Designing a minibinder against an SCP2 domain

A methionine sat at the heart of this site on an SCP2 domain-containing protein from Bacillaceae, its flexible, oily side chain met by two helices of a 73-residue minibinder. A script mutated that binder, and each new design was compared with the baseline, meaning the best design so far. All structures and outcomes here came from computation, with no affinity ever measured.

Target sequence: MTEIGEIFQRIGGKLKADPSLTKGLAAVYQFQFHDDGSVFQLILNGENSRIEKKEAESPQCTLVMTKEDFIRMTEGNLNGTKAFMSGRLKIKGDMGLALKLQDLFASFRKAANG

Starting binder: SEEEEAAEEGDDDVDLEIVVRRGRRFLNRKMRLVRRLARAGRTREARRNMGIYNHFRRVYLRNKRKLAIKRAQ

The predicted pose of the binder on its target:
Amino acid sequence: MTEIGEIFQRIGGKLKADPSLTKGLAAVYQFQFHDDGSVFQLILNGENSRIEKKEAESPQCTLVMTKEDFIRMTEGNLNGTKAFMSGRLKIKGDMGLALKLQDLFASFRKAANG
Amino acid sequence: SEEEEAAEEGDDDVDLEIVVRRGRRFLNRKMRLVRRLARAGRTREARRNMGIYNHFRRVYLRNKRKLAIKRAQ
Repeated sequence: MTEIGEIFQRIGGKLKADPSLTKGLAAVYQFQFHDDGSVFQLILNGENSRIEKKEAESPQCTLVMTKEDFIRMTEGNLNGTKAFMSGRLKIKGDMGLALKLQDLFASFRKAANG
Repeated sequence: SEEEEAAEEGDDDVDLEIVVRRGRRFLNRKMRLVRRLARAGRTREARRNMGIYNHFRRVYLRNKRKLAIKRAQ
């Protein structure tokens, strides 16, 4: 079973290797996991894009979910909109940013070919 | 989008009745916001929220159709 930390480290590495994966988006996403209360941030800022295991910046979009659902989302196996409507996913803040997240994860997957 | 549609196909464990009920409530709230923004002359914001509304409406209607089919069986 893939750990959340490993997924975030992989995303961070891809953003460092290719900042264009952000598609010009500047945003702070926060992920809060029900399982253990852990918090991660995906900070998109061109070449300065990074991952933080804390609330390092004020988030514009916060997703509250299980680690299992996060893994499914990164794999393209969870419809975020449907998950939100069912109550499995809670979204605080900018819904427009939330909608862009699935396309971002798709870009991260394609870049990895891993 | 194509990515979201593929994800929908693989996401079989979501309760259709909950999706339809909560989805309808979300769409109603969003449309009220769109109308309020439009009346206030905040046209760019109204259009942005209308785009969000339309996206959620497509997913909502797809799942409402699935629920209707399931209930007819």

The methionine was target M85, part of a nonpolar patch with F84, M95 and L99. In the starting model, the binder covered this patch with V19, R22 and F26 from helix 2 and I52, H55, F56, V59 and Y60 from helix 3. Helix 1 and the loop after it lay along a more polar stretch around target N79 and K82.

The first design combined D11T, R48Y and N63Q, and predicted binding improved. In the binder's loop, D11 had only grazed the target, whereas threonine rested against target L78. In helix 3, R48 had formed a salt bridge with target D94; tyrosine hydrogen-bonded to that aspartate and packed against both it and G96. Glutamine at 63 kept the asparagine's hydrogen bond and packing with target K82. Binder E3 lost its hold on target A106 and R109. The added packing may explain the gain, though no single mutation could be credited. All three entered the baseline.

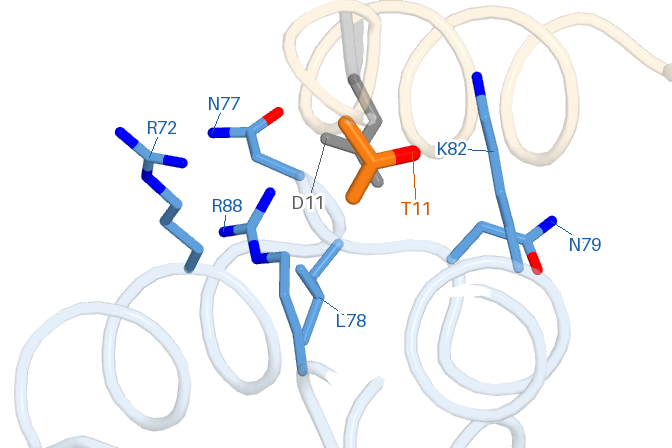
D11T with the old side chain in gray, the new one in orange, and target residues including L78, N79 and K82 in blue. Throughout, dashed lines are the polar contacts of just the one model drawn; the description keeps to bonds found in a majority of the models.

G23Q, in helix 2, sent computed binding sharply down. The glycine had sat just within reach of target M85, and with glutamine there the binder could not be placed reliably. Glycine has only a hydrogen for a side chain, so it probably left room that the methionine needed.

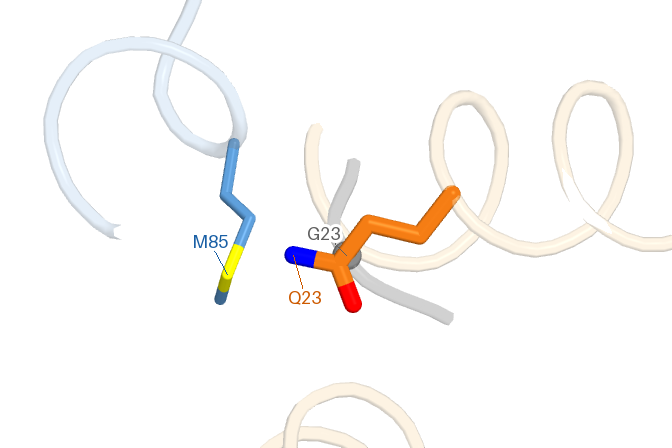
G23Q and target M85.

With H55L, the predicted effect was negative. This helix 3 histidine had hydrogen-bonded to target T81 and packed against T81 and L99. Leucine, whose side chain cannot form hydrogen bonds, kept only a faint contact with L99. A polar ring seemed better suited to this border between a hydroxyl and a nonpolar patch.

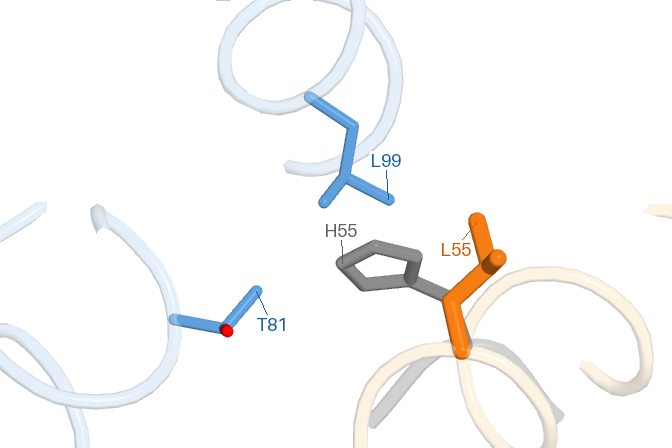
H55L beside target T81 and L99.

T11D restored the loop's original aspartate and left predicted binding essentially unchanged. Packing on target L78 gave way to a backbone hydrogen bond to K82 and a salt bridge with R88. Elsewhere, binder E3 regained its salt bridge with target R109, while binder Q63 lost its hydrogen bond to target K82. The exchanges apparently balanced, and the baseline kept threonine.

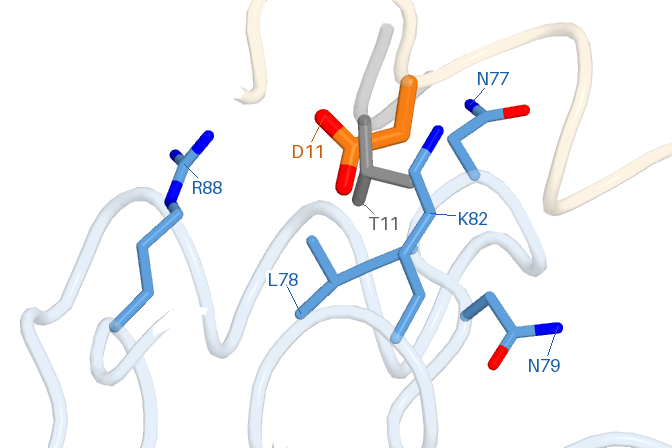
T11D among target L78, N79, K82 and R88.

A6E, in helix 1, reduced predicted binding. Alanine had brushed target G76 and N77, and glutamate found no lasting partner. Binder A7 and E8 also stopped packing against target N79, as did binder T11 against target L78, suggesting that the longer, charged side chain had shifted the helix.

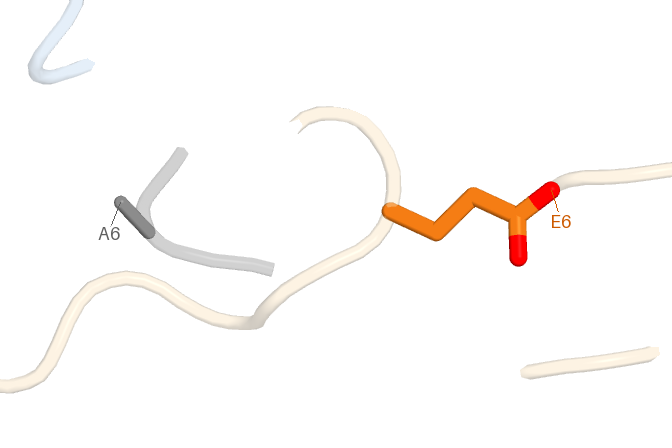
A6E, with the old binder laid onto the new pose and no target residue near enough to draw.

Computed binding held about level with G10S. The glycine, at the end of helix 1, had lightly touched target R72 and N77. Serine made no stable contact, and binder T11 slipped off target L78. The small hydroxyl appeared tolerable but offered nothing, and it was not kept.

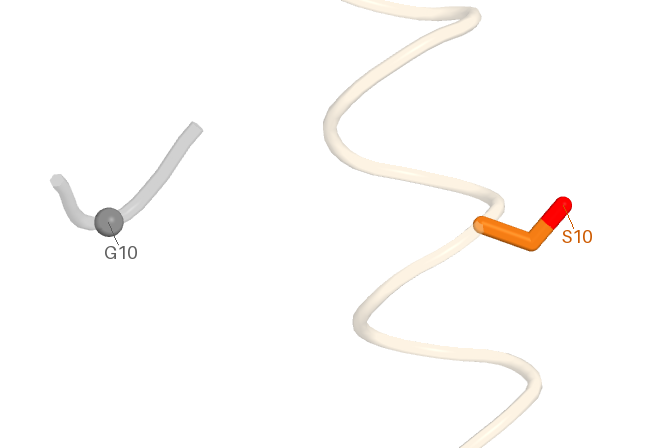
G10S, with the old binder overlaid on the new pose and no target residue within drawing range.

R22L had a strongly negative predicted effect. From helix 2, the arginine had lain against target M85 and S86 and hydrogen-bonded to the M85 backbone. The leucine variant gave no trustworthy complex. Arginine offers a long stalk for packing and a tip that donates hydrogen bonds, and leucine plausibly lacked both the reach and the polarity.

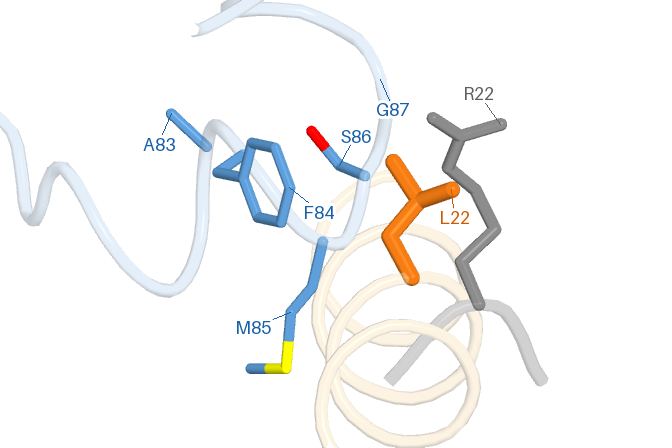
R22L near target F84, M85, S86 and G87, with the variant laid onto the earlier design's pose.

When A7S, L16K and H55D were made together, computed binding fell steeply. Binder A7 had packed on target N79 and shared a backbone-to-backbone hydrogen bond with it, and serine did neither. Position 16 had no steady contact before or after. Aspartate at 55 still packed on target L99 but lost T81, placing a charge beside a nonpolar residue. Either interface mutation could have been costly, and their shares could not be separated.

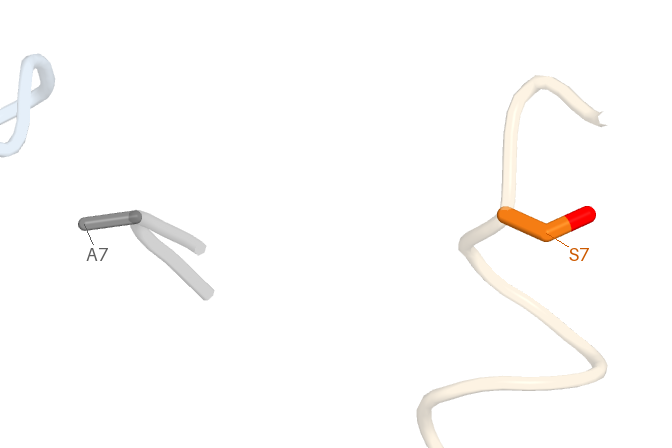
A7S, with the old binder superimposed on the new pose and no target residue close enough to show.

The helix 3 pair I52V and V59E made little difference to predicted binding. Isoleucine had packed against target M95, G96 and L99, which the shorter valine only skimmed. Glutamate at 59 kept the contacts with target T81 and M85 and added packing on K82. A loss and a gain may have cancelled, or both mutations may have been mild. Neither was carried forward.

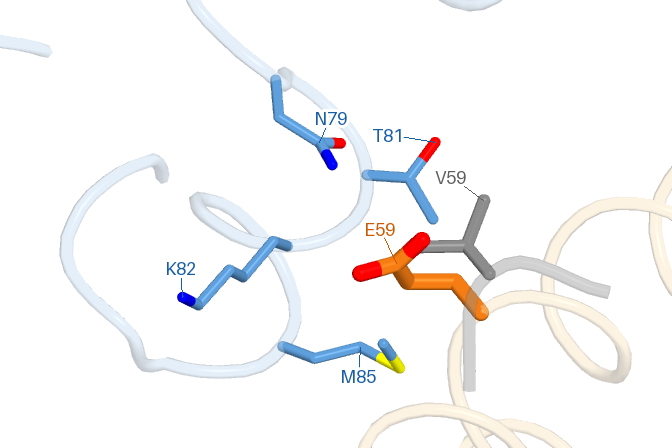
V59E with target N79, T81, K82 and M85.

Computed binding went down with A7E. The alanine's packing and backbone hydrogen bond with target N79 dwindled to a glancing contact, and binder E8 and T11 lost their packing too. Backbones must come close to bond with each other, which a small residue probably made easier.

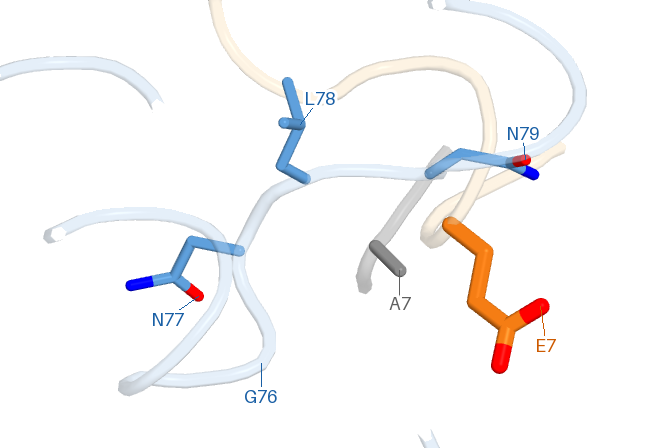
A7E alongside target G76, N77, L78 and N79.

For E3I, near the start of helix 1, the predicted effect was negative. In the baseline, the glutamate only grazed target G76. Isoleucine packed on target A106, and binder A7 and T11 gained contacts with target G76 and N79, respectively. These additions did not explain the decline.

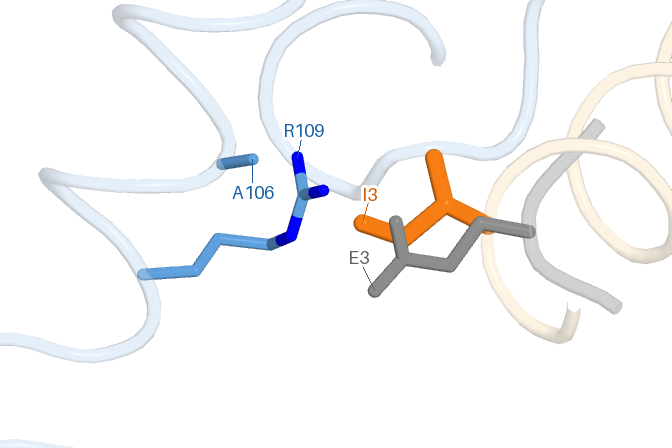
E3I with target A106 and R109.

I52A greatly reduced predicted binding. Where isoleucine had covered target M95, G96 and L99, alanine scarcely reached L99. Farther along helix 3, binder H55 lost target T81 and binder V59 lost target M85. Since valine had been tolerated, at least alongside V59E, position 52 seemed to need a minimum of nonpolar bulk to seat the helix.

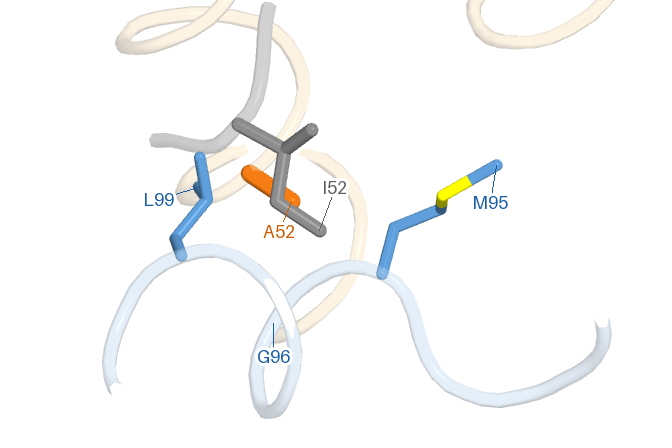
I52A facing target M95, G96 and L99.

A design carrying A7Y, V19W and R22F drove computed binding far down. No dependable arrangement of the complex emerged. The original residues had fitted closely, binder A7 against target N79 and binder V19 and R22 against target M85 and S86. Large rings may have crowded these places, and phenylalanine could not supply the arginine's hydrogen bond, but the cause was not isolated.

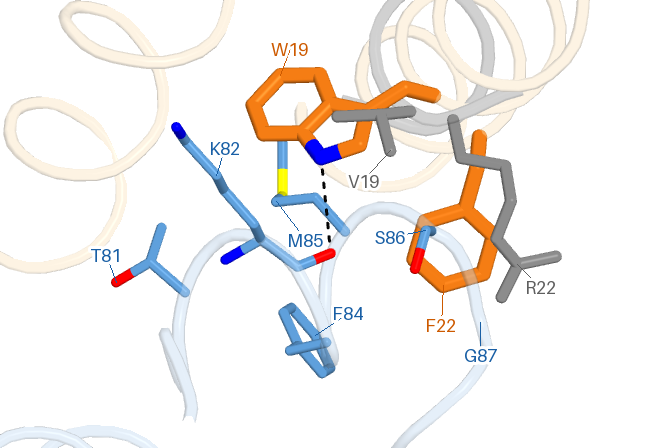
V19W and R22F with target residues including K82, F84, M85 and S86.

Combining T11D, R29K and Y48R lowered predicted binding. Aspartate at 11 traded packing on target L78 for a backbone hydrogen bond to K82, and position 29 stayed out of steady contact. Arginine at 48 recovered the salt bridge with target D94 but gave up the tyrosine's packing on D94 and G96. Because T11D alone had been neutral, losing the tyrosine was the likeliest cause, although R29K could not be excluded.

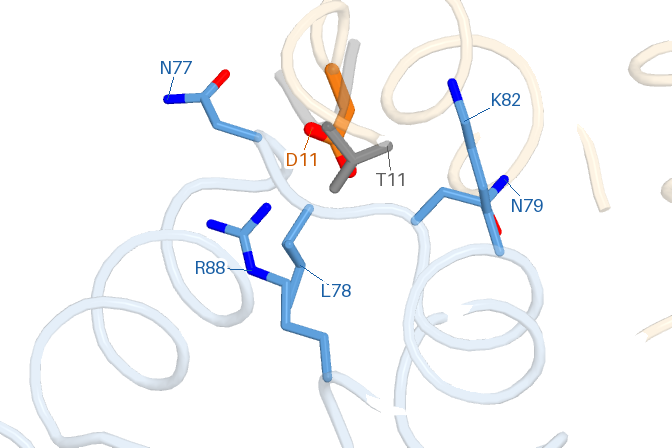
T11D near target N77, L78, N79, K82 and R88.

With V19T, in helix 2, computed binding went up. Threonine has nearly the shape of valine and packed on the same target residues, M85 and S86. Its hydroxyl might better suit a spot beside a serine, but no new hydrogen bond appeared, and binder T11 and I18 lost packing on target L78 and S86, respectively. The contacts left the gain unexplained. T19 joined the baseline.

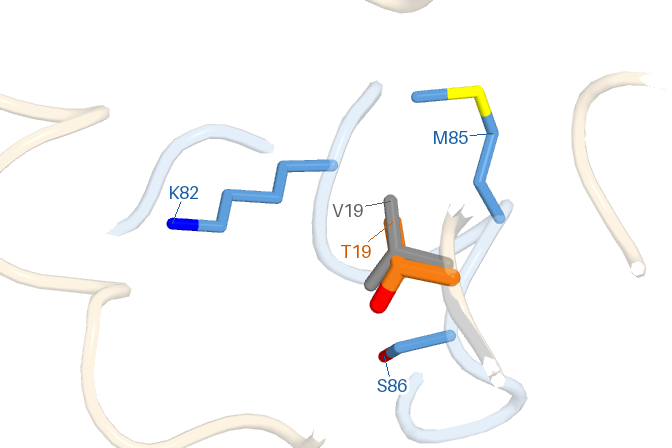
V19T beside target K82, M85 and S86.

Next door, I18E had a positive predicted effect. Isoleucine and glutamate alike merely brushed target M85 and S86. The differences lay in helix 1, where binder E8 gained packing and a salt bridge with target K82, and binder A7 gained a backbone hydrogen bond with target G76. The benefit was therefore probably indirect. This design became the baseline.

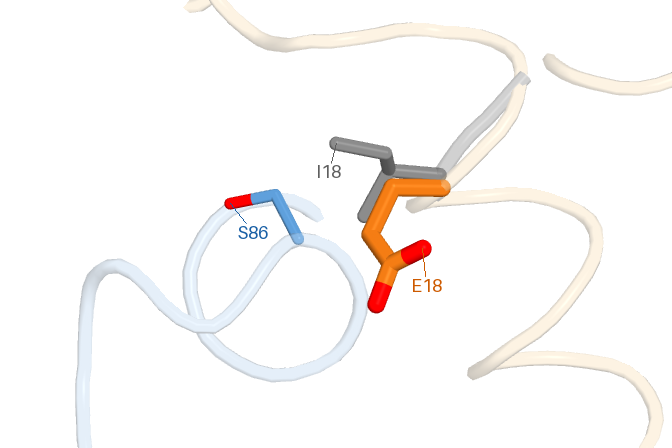
I18E and target S86.

G10K and E18V together improved predicted binding. Where glycine had hardly reached the target, K10 made a backbone hydrogen bond to target R72 and both packed against and hydrogen-bonded to N77. Valine at 18 remained as peripheral as glutamate. Helix 1 also adjusted: binder E3 paired with target R109 and binder E4 made a backbone hydrogen bond to target N79, while A7 lost its backbone bonds to the target. Lysine's reach, which serine had lacked, was a plausible source of the gain, though it was not tested alone. Both mutations were kept.

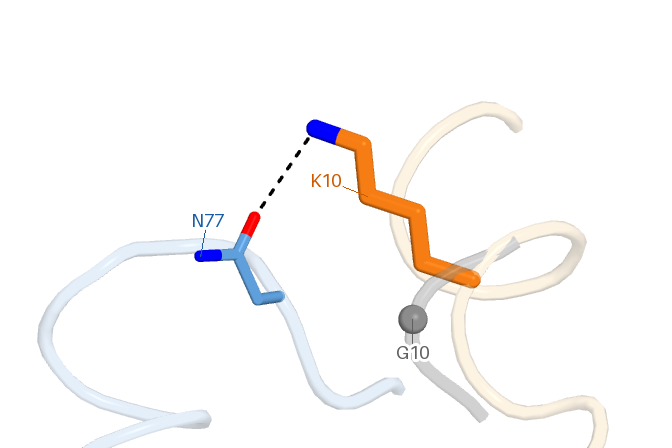
G10K and target N77.

V14Y, in the loop, brought computed binding down. Valine had packed on target S86, and tyrosine extended this to K82 and R88, with a hydrogen bond to R88. However, binder D13 exchanged its salt bridges with target R72 and R88 for one with K82, and binder K10 lost its backbone bond to target R72. The ring seemed to cost its neighbors more than it contributed.

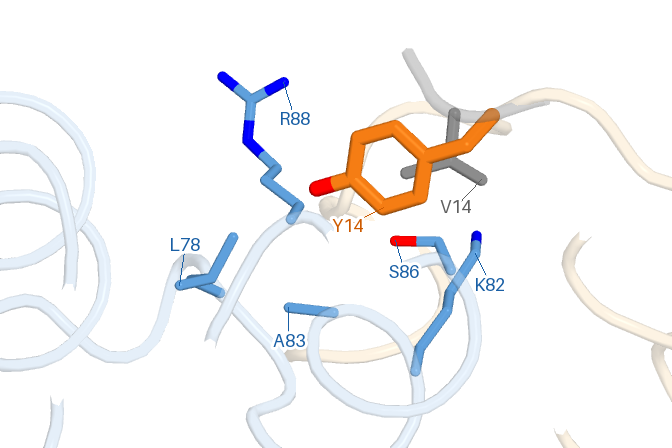
V14Y among target L78, K82, A83, S86 and R88.

Tried on the updated baseline, T11D reduced predicted binding. By now the threonine packed on target L78 and K82, hydrogen-bonded to the N79 backbone and made a backbone hydrogen bond to K82. Aspartate retained only that bond to K82, and binder K10 lost its bond to target R72 and its packing on N77. A once neutral mutation had become costly, presumably because threonine was doing more in its new surroundings.

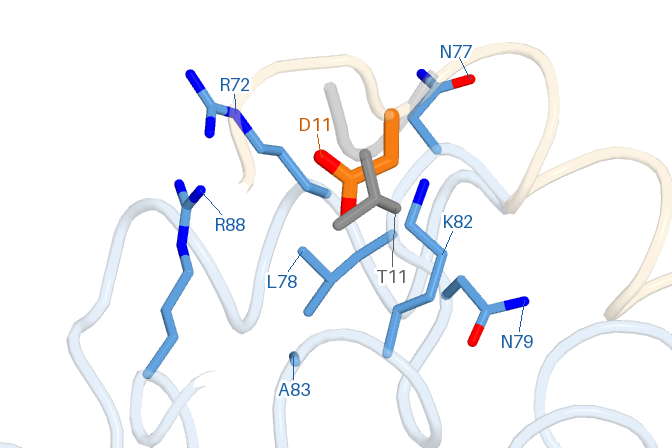
T11D with target residues including R72, N77, L78, N79 and K82.

The best design overall was the one produced by G10K and E18V. It differed from the start by G10K, D11T, I18V, V19T, R48Y and N63Q, its interface was modelled with confidence, and its predicted binding was greatly improved over the starting binder's.

Final binder: SEEEEAAEEKTDDVDLEVTVRRGRRFLNRKMRLVRRLARAGRTREARYNMGIYNHFRRVYLRQKRKLAIKRAQ

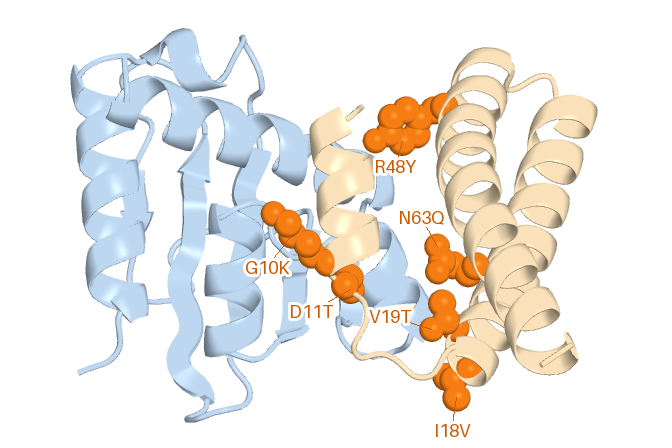
The whole final complex, with the target in pale blue, the binder in pale orange and side chains that differ from the start as orange spheres.

Taken together, the predictions favored a binder that covered target F84, M85, M95 and L99 with nonpolar side chains, including a branched one larger than alanine at position 52. Binder F26, F56 and Y60 shared that job, though they were never mutated. Around target M85 and S86, the preferred binder residues were a compact threonine at 19, an arginine at 22 that could reach the target backbone, and a glycine at 23. At the rim, the models favored side chains that both packed and hydrogen-bonded: binder H55 against target T81 and, on evidence from combined mutations, binder Y48 against target D94 and binder K10 against target N77.

Along the polar stretch, the predictions favored keeping the binder's glutamate at 3, alanines at 6 and 7, threonine at 11 and valine at 14. They argued against glutamate at 6 or 7, added bulk at 14 or 23, leucine in place of the hydrogen-bonding residues at 22 and 55, and trimming position 52 to alanine.